# Design review: a nanobody against ribosomal protein eL33

The target is large ribosomal subunit protein eL33: MAKGVVIQFRRGRKTYTPRHFLIEIGGLKSREEAKKWVGKIVRWKSSGKKEKVISGKISAPHGKKGVVRAIFERGLPGQAIGTEVEIDGT

The starting nanobody, numbered sequentially along its chain: QVQLVESGGGLVQAGDSLRVSCAGSGFPFDNYYMGWFRQAPGKEREFVASILISGYAFYADSVRGRFTISRDNAESMMYLQMNSLKPEDTAVYYCAASSSIGFRRGDESYADYWGQGTQVTVSS

All structures here are predicted, and every change in binding is computed from them rather than measured.

## Step 1: F58T

The replacement F58T puts a small polar side chain in CDR2, where the binder's phenylalanine rests against target G82. It is predicted to boost binding, and this variant becomes the parent sequence, on which further replacements are made.

T58 makes no lasting contact with the target, but binder R105 gains a salt bridge to target E84. Removing the ring may let CDR3 settle differently, so the benefit is probably indirect.

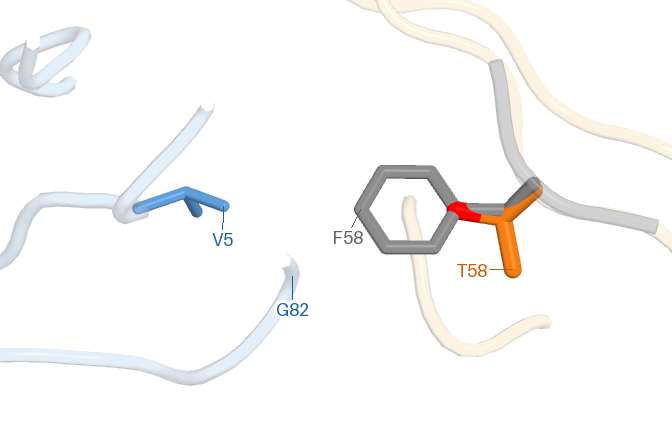
F58T beside target V5 and G82, with the old side chain in gray, the new one in orange and target residues in blue. The close-ups each come from a single predicted structure, whose polar contacts are dashed; only those that persist from model to model count as bonds in the text.

## Step 2: R105M

R105M removes the CDR3 charge that pairs with target E84 while keeping a long, flexible side chain. The change is predicted to be harmless, with binding about level, and the parent sequence retains R105.

M105 only grazes target G82. The salt bridge therefore seems to contribute little, perhaps because pairing two charges barely repays the cost of taking them out of water.

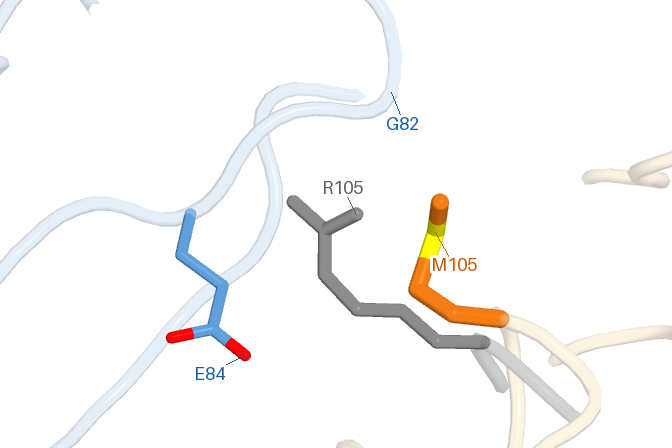
R105M near target G82 and E84.

## Step 3: I53W, S54V and R105H

This step combines I53W and S54V in CDR2 with R105H. Binder I53 and S54 both hydrogen-bond to target E24 through their backbones, S54 adds a side-chain bond, and R105 pairs with target E84. Computed binding goes down sharply, and all three replacements are discarded.

The variant cannot be placed reliably on the target. Valine lacks serine's hydroxyl and tryptophan needs much more room than isoleucine, so either could disturb the bonds to E24, but their effects are not separated.

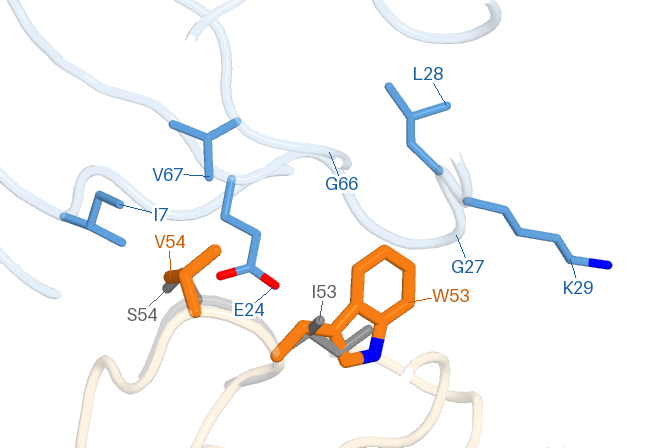
S54V and I53W, overlaid on the parent's pose near target I7, E24, L28 and V67.

## Step 4: L52G

Binder L52 lies against target V5 and E24, and L52G removes its side chain entirely. This is computed to be highly unfavorable, so leucine stays.

No convincing binding arrangement emerges. The leucine probably supplies essential nonpolar packing on the target's strands, and glycine may also loosen the stretch of CDR2 that bonds to E24.

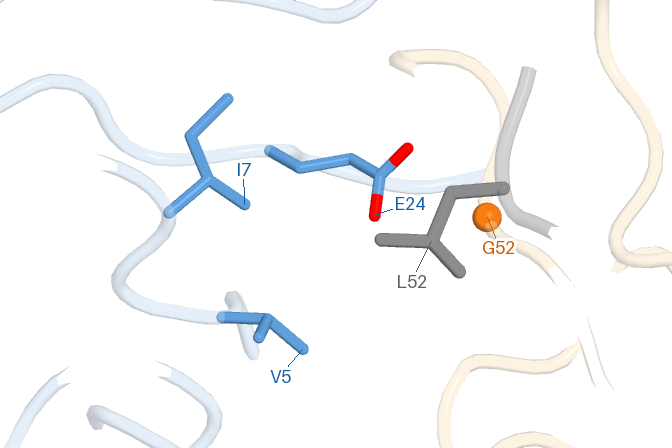
L52G with target V5, I7 and E24.

## Step 5: S54G, G102Y and R104S

S54G comes with G102Y and R104S in CDR3. Binder S54 hydrogen-bonds to target E24, and binder G102 just brushes target E84. R104 touches target V5, bonds to the backbone of G82 and forms a salt bridge with E84. The set is predicted to diminish binding greatly and is dropped.

The modelled complex is too uncertain to show new contacts. Trimming bonding side chains from both loops could explain the loss, as could inserting a ring in place of glycine.

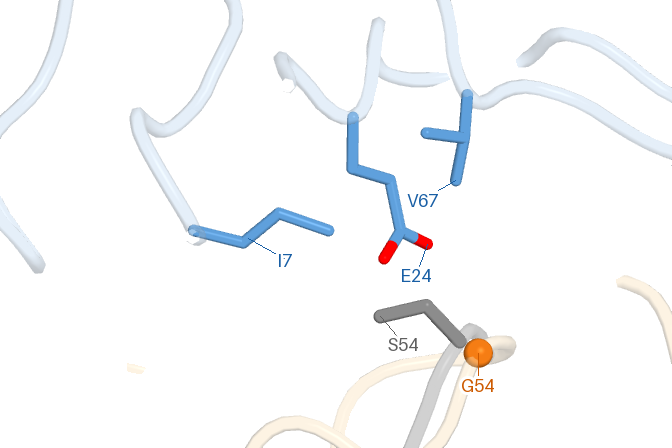
S54G, overlaid on the parent's pose beside target I7, E24 and V67.

## Step 6: N31G, S54G and R105K

Here S54G is joined by N31G and R105K. In the parent sequence, N31 of CDR1 leans on target K29, S54 bonds to target E24, and R105 pairs with target E84. The combination is predicted to be very harmful, and none of it is kept.

Again there is no dependable pose. Lysine preserves the positive charge, so suspicion falls more on the glycines, which remove contacts and add flexibility. S54G is shared with the previous step, although neither step isolates it.

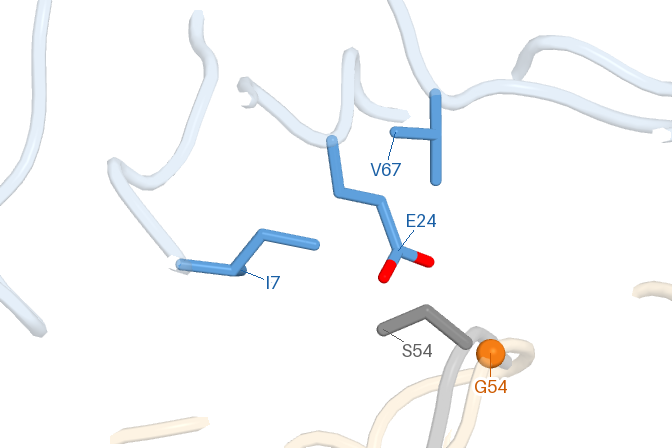
S54G from this variant, superimposed on the parent's pose with target I7, E24 and V67.

## Step 7: L52Y, I101H and R105K

L52Y and I101H put rings at two aliphatic positions, alongside R105K. Binder L52 and I101 both contact target V5 and E24, I101 also reaches target G26, and R105 pairs with target E84. Computed binding goes down steeply, leaving the parent sequence unchanged.

The prediction settles on no clear complex. Because L52 and I101 converge on the same patch, rigid and more polar side chains may fit poorly there, though no single replacement can be blamed.

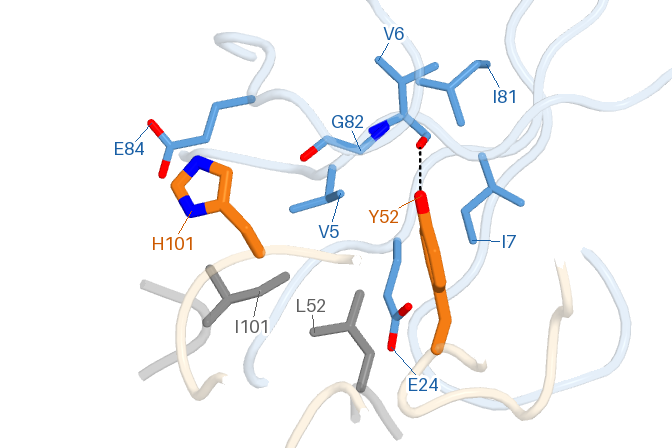
L52Y and I101H among target V5, I7, E24 and neighboring residues.

## Step 8: R104Y

R104Y exchanges a charged CDR3 side chain for an aromatic one. The arginine contacts target V5, hydrogen-bonds to the backbone of G82 and forms a salt bridge with E84. The replacement is computed to be favorable and joins F58T in the parent sequence.

Y104 keeps a hydrogen bond to the G82 backbone and lies against target V5, G82 and E84. A flat ring probably covers this surface better than a flexible arginine, with the broader packing outweighing the lost salt bridge.

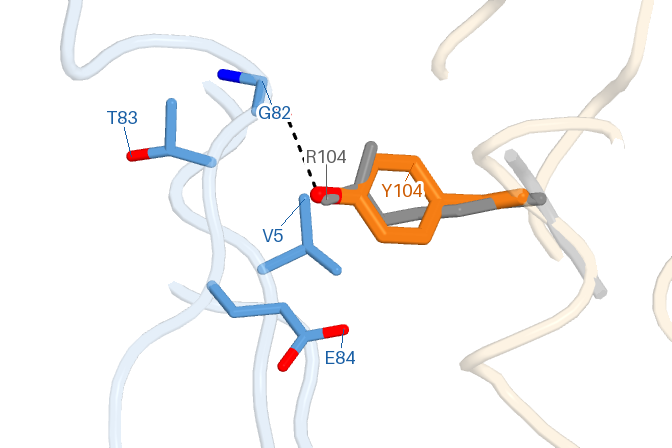
R104Y next to target V5, G82, T83 and E84.

## Step 9: D30E, I53L and Y56F

Three conservative replacements arrive together: D30E, I53L and Y56F. Binder D30 forms a salt bridge with target K65, the I53 backbone bonds to target E24, and Y56 sits against target I7, I81 and G82. The set is predicted to be helpful, and all three are carried forward.

E30 now only skims K65, L53 and F56 keep their predecessors' contacts, and binder Y110 gains a hydrogen bond to target K3. Phenylalanine may suit the nonpolar isoleucine patch better than tyrosine, but the gain belongs to the group and the contacts do not identify its source.

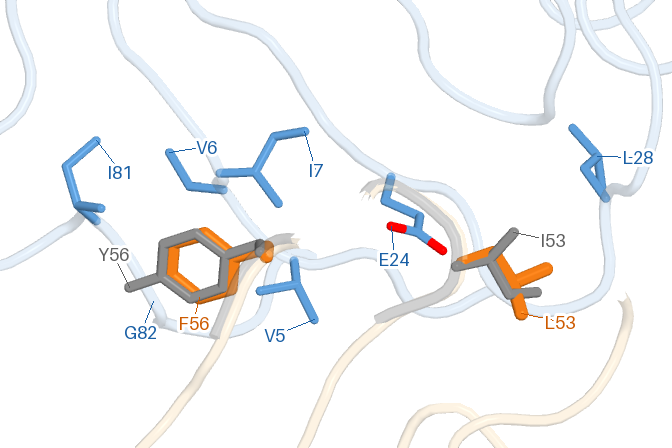
Y56F and I53L near target I7, E24, L28, I81 and G82.

## Step 10: Y33M, L52R and F56L

This step applies Y33M, L52R and F56L. Binder Y33 hydrogen-bonds to the backbone of target G27, L52 meets target V5 and E24, and F56 covers target I7, I81 and G82. Together the replacements are predicted to diminish binding severely, and they are set aside.

The variant has no trustworthy placement. Each change has a plausible cost: methionine lacks tyrosine's hydroxyl, arginine brings charge to a packing position, and leucine offers less surface than a ring.

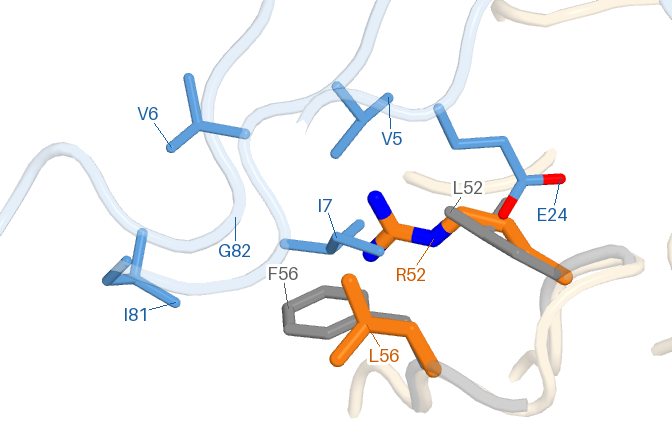
F56L and L52R, overlaid on the parent's pose near target V5, I7, E24 and I81.

## Step 11: I101P

I101P introduces proline into CDR3, where the isoleucine now nestles among target K3, V5, E24 and G26. The result is computed to be strongly unfavorable, and I101 remains.

The binder's position becomes uncertain. Proline is shorter and restricts the backbone, so it probably gives up packing and may reshape the loop as well.

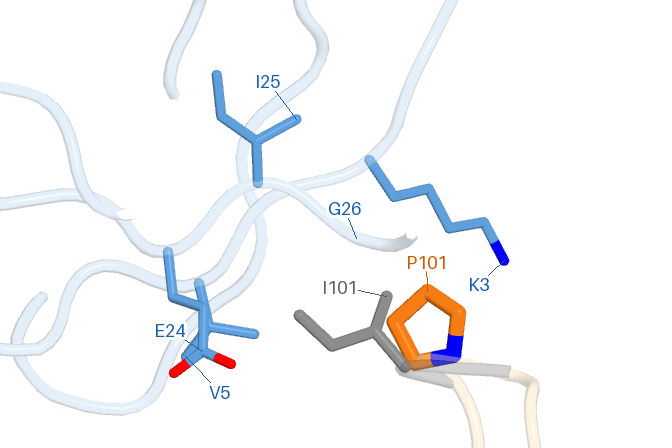
I101P, superimposed on the parent's pose with target K3, V5, E24, I25 and G26.

## Step 12: F56Q

F56Q substitutes a polar amide for the binder ring that covers target I7, I81 and G82. It is predicted to be very harmful, so the parent sequence keeps F56.

No reliable complex is predicted. Isoleucine side chains offer glutamine no hydrogen-bond partners, which suggests that this patch needs a hydrophobic cover.

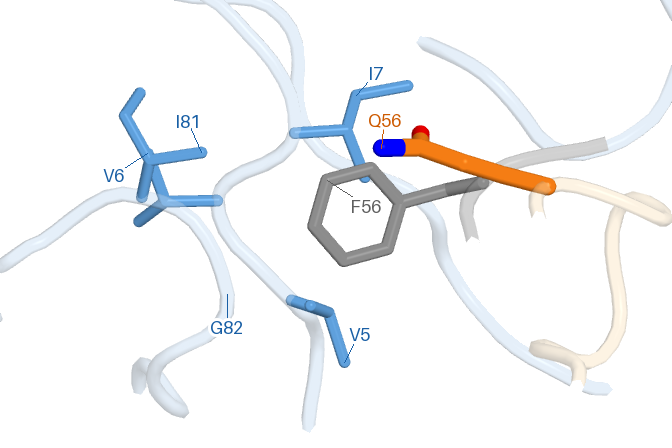
F56Q facing target V5, V6, I7, I81 and G82.

## Step 13: Y104N

Y104N shortens the binder residue that spans target V5, G82 and E84 and bonds to the G82 backbone. Computed binding goes down, and tyrosine is retained.

N104 keeps the hydrogen bond and the V5 contact but loses the packing against G82 and E84. A new contact between binder I101 and target G4 does not compensate. The ring's surface thus appears to matter beyond the hydrogen bond.

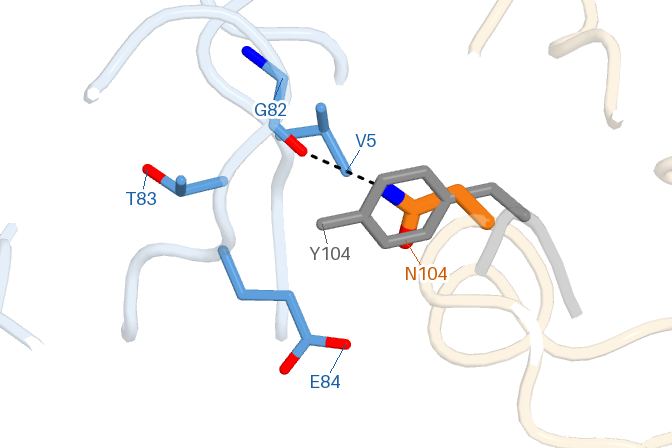
Y104N beside target V5, G82, T83 and E84.

## Step 14: E30L

E30L makes an acidic CDR1 residue nonpolar at a position that has only a glancing contact with target K65. The replacement is predicted to diminish binding and is not adopted.

L30 has no persistent target contact, a difference too small to explain the result well. Glutamate may attract K65 from a distance, or may simply suit a solvent-facing position better.

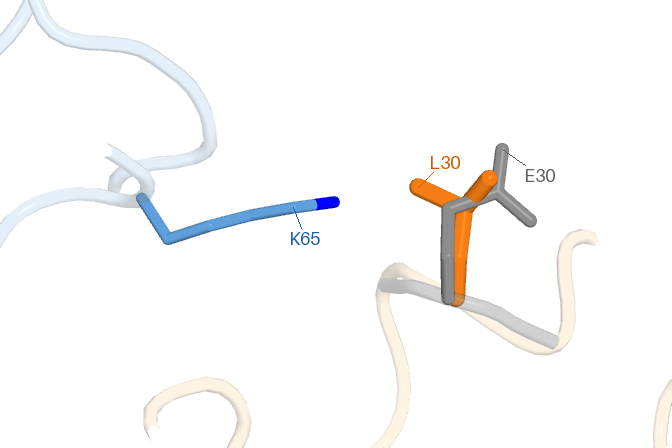
E30L with target K65.

## Step 15: R105W

R105W places a bulky indole where the binder's arginine rests against target E84 and forms a salt bridge with it. This is computed to be highly unfavorable, and R105 stays.

W105 touches target V5, G82, T83 and E84, but its neighbors lose ground. Binder Y104 gives up its hydrogen bond and packing with G82, and binder I101 loses contact with target E24. Since methionine is tolerated in step 2, crowding is a likelier cause than the missing charge.

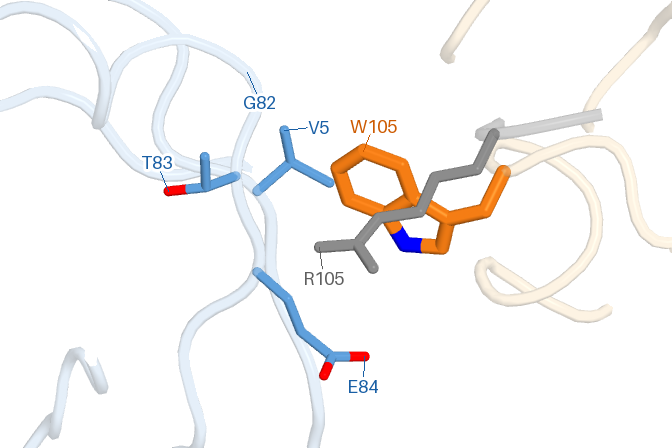
R105W near target V5, G82, T83 and E84.

## Step 16: L52R

L52R now appears alone, replacing the binder leucine that contacts target V5 and E24. Computed binding goes down drastically, and the parent sequence is unchanged.

The prediction yields no credible pose, despite the opposite charge on nearby E24. Together with the glycine result, this suggests that the site needs a nonpolar side chain of about leucine's size. L52R could also account for step 10, leaving the effects of Y33M and F56L unknown.

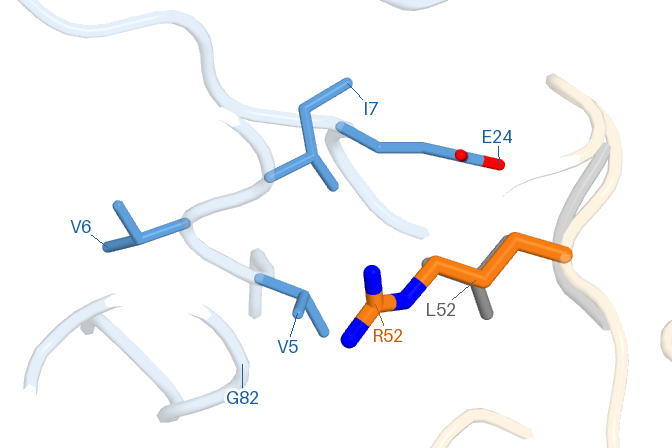
L52R, overlaid on the parent's pose with target V5, V6, I7, E24 and G82.

## Step 17: S54E

S54E puts a longer, acidic residue in place of the binder serine whose backbone and side chain both bond to target E24. It is predicted to diminish binding greatly, so serine stays.

E54 lies against target K65 and V67 and no longer bonds to E24. Binder R105 also loses its packing against target E84, and binder Y110 its bond to target K3. Extra length and repulsion from E24 probably shift the interface.

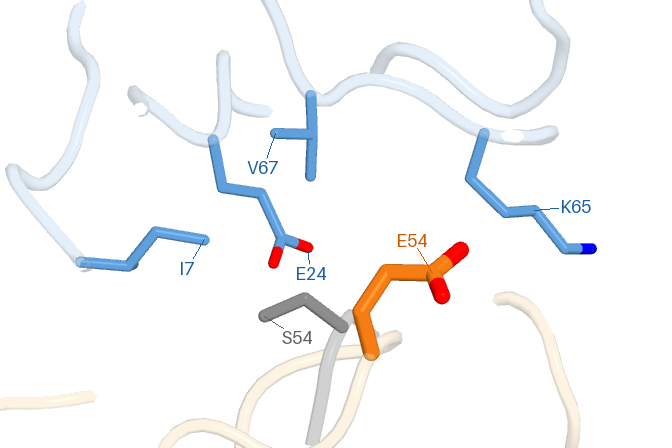
S54E among target I7, E24, K65 and V67.

## The final design and what eL33 favors

The best design comes from step 9 and carries D30E, I53L, Y56F, F58T and R104Y. It is predicted to bind far better than the starting nanobody, with a confidently modelled interface.

Final sequence: QVQLVESGGGLVQAGDSLRVSCAGSGFPFENYYMGWFRQAPGKEREFVASILLSGFATYADSVRGRFTISRDNAESMMYLQMNSLKPEDTAVYYCAASSSIGFYRGDESYADYWGQGTQVTVSS

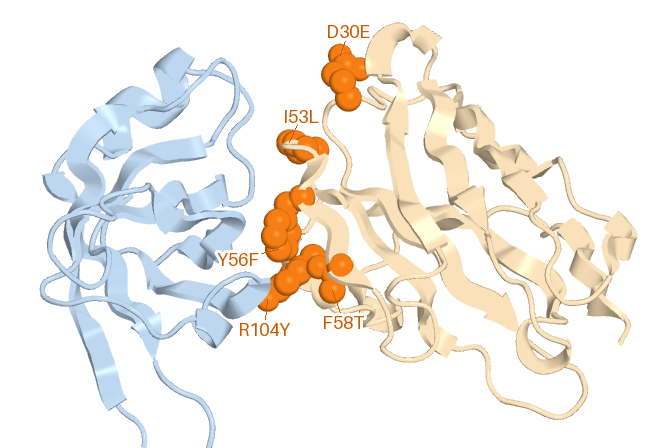
The final complex, with the target in pale blue, the binder in pale orange and side chains that differ from the start as orange spheres.

The predictions favor a close nonpolar fit over the target's strands. Binder L52 and I101 supply medium-sized aliphatic side chains around target V5 and E24, while F56 lays a hydrophobic ring over target I7, I81 and G82. At binder position 104, tyrosine does best of the residues tried, combining broad packing with a hydrogen bond to the target's G82 backbone.

Target E24 appears to be the main polar anchor, held by the backbone of binder residues 53 and 54 and by the small hydroxyl side chain of S54. An acidic residue is preferred to leucine at binder position 30, and position 105 accepts a flexible arginine or, at least alongside R104, methionine. Binder N31, Y33 and Y110 contact target K29, G27 and K3 respectively, though their individual worth is untested.

The predictions argue against glycine or arginine at binder position 52, glutamate at 54, a polar amide at 56, proline at 101, a short side chain at 104 and tryptophan at 105. Overall, they favor preserving the hydrophobic contacts and the hydrogen bonds to E24 over adding bulk or charge that displaces them.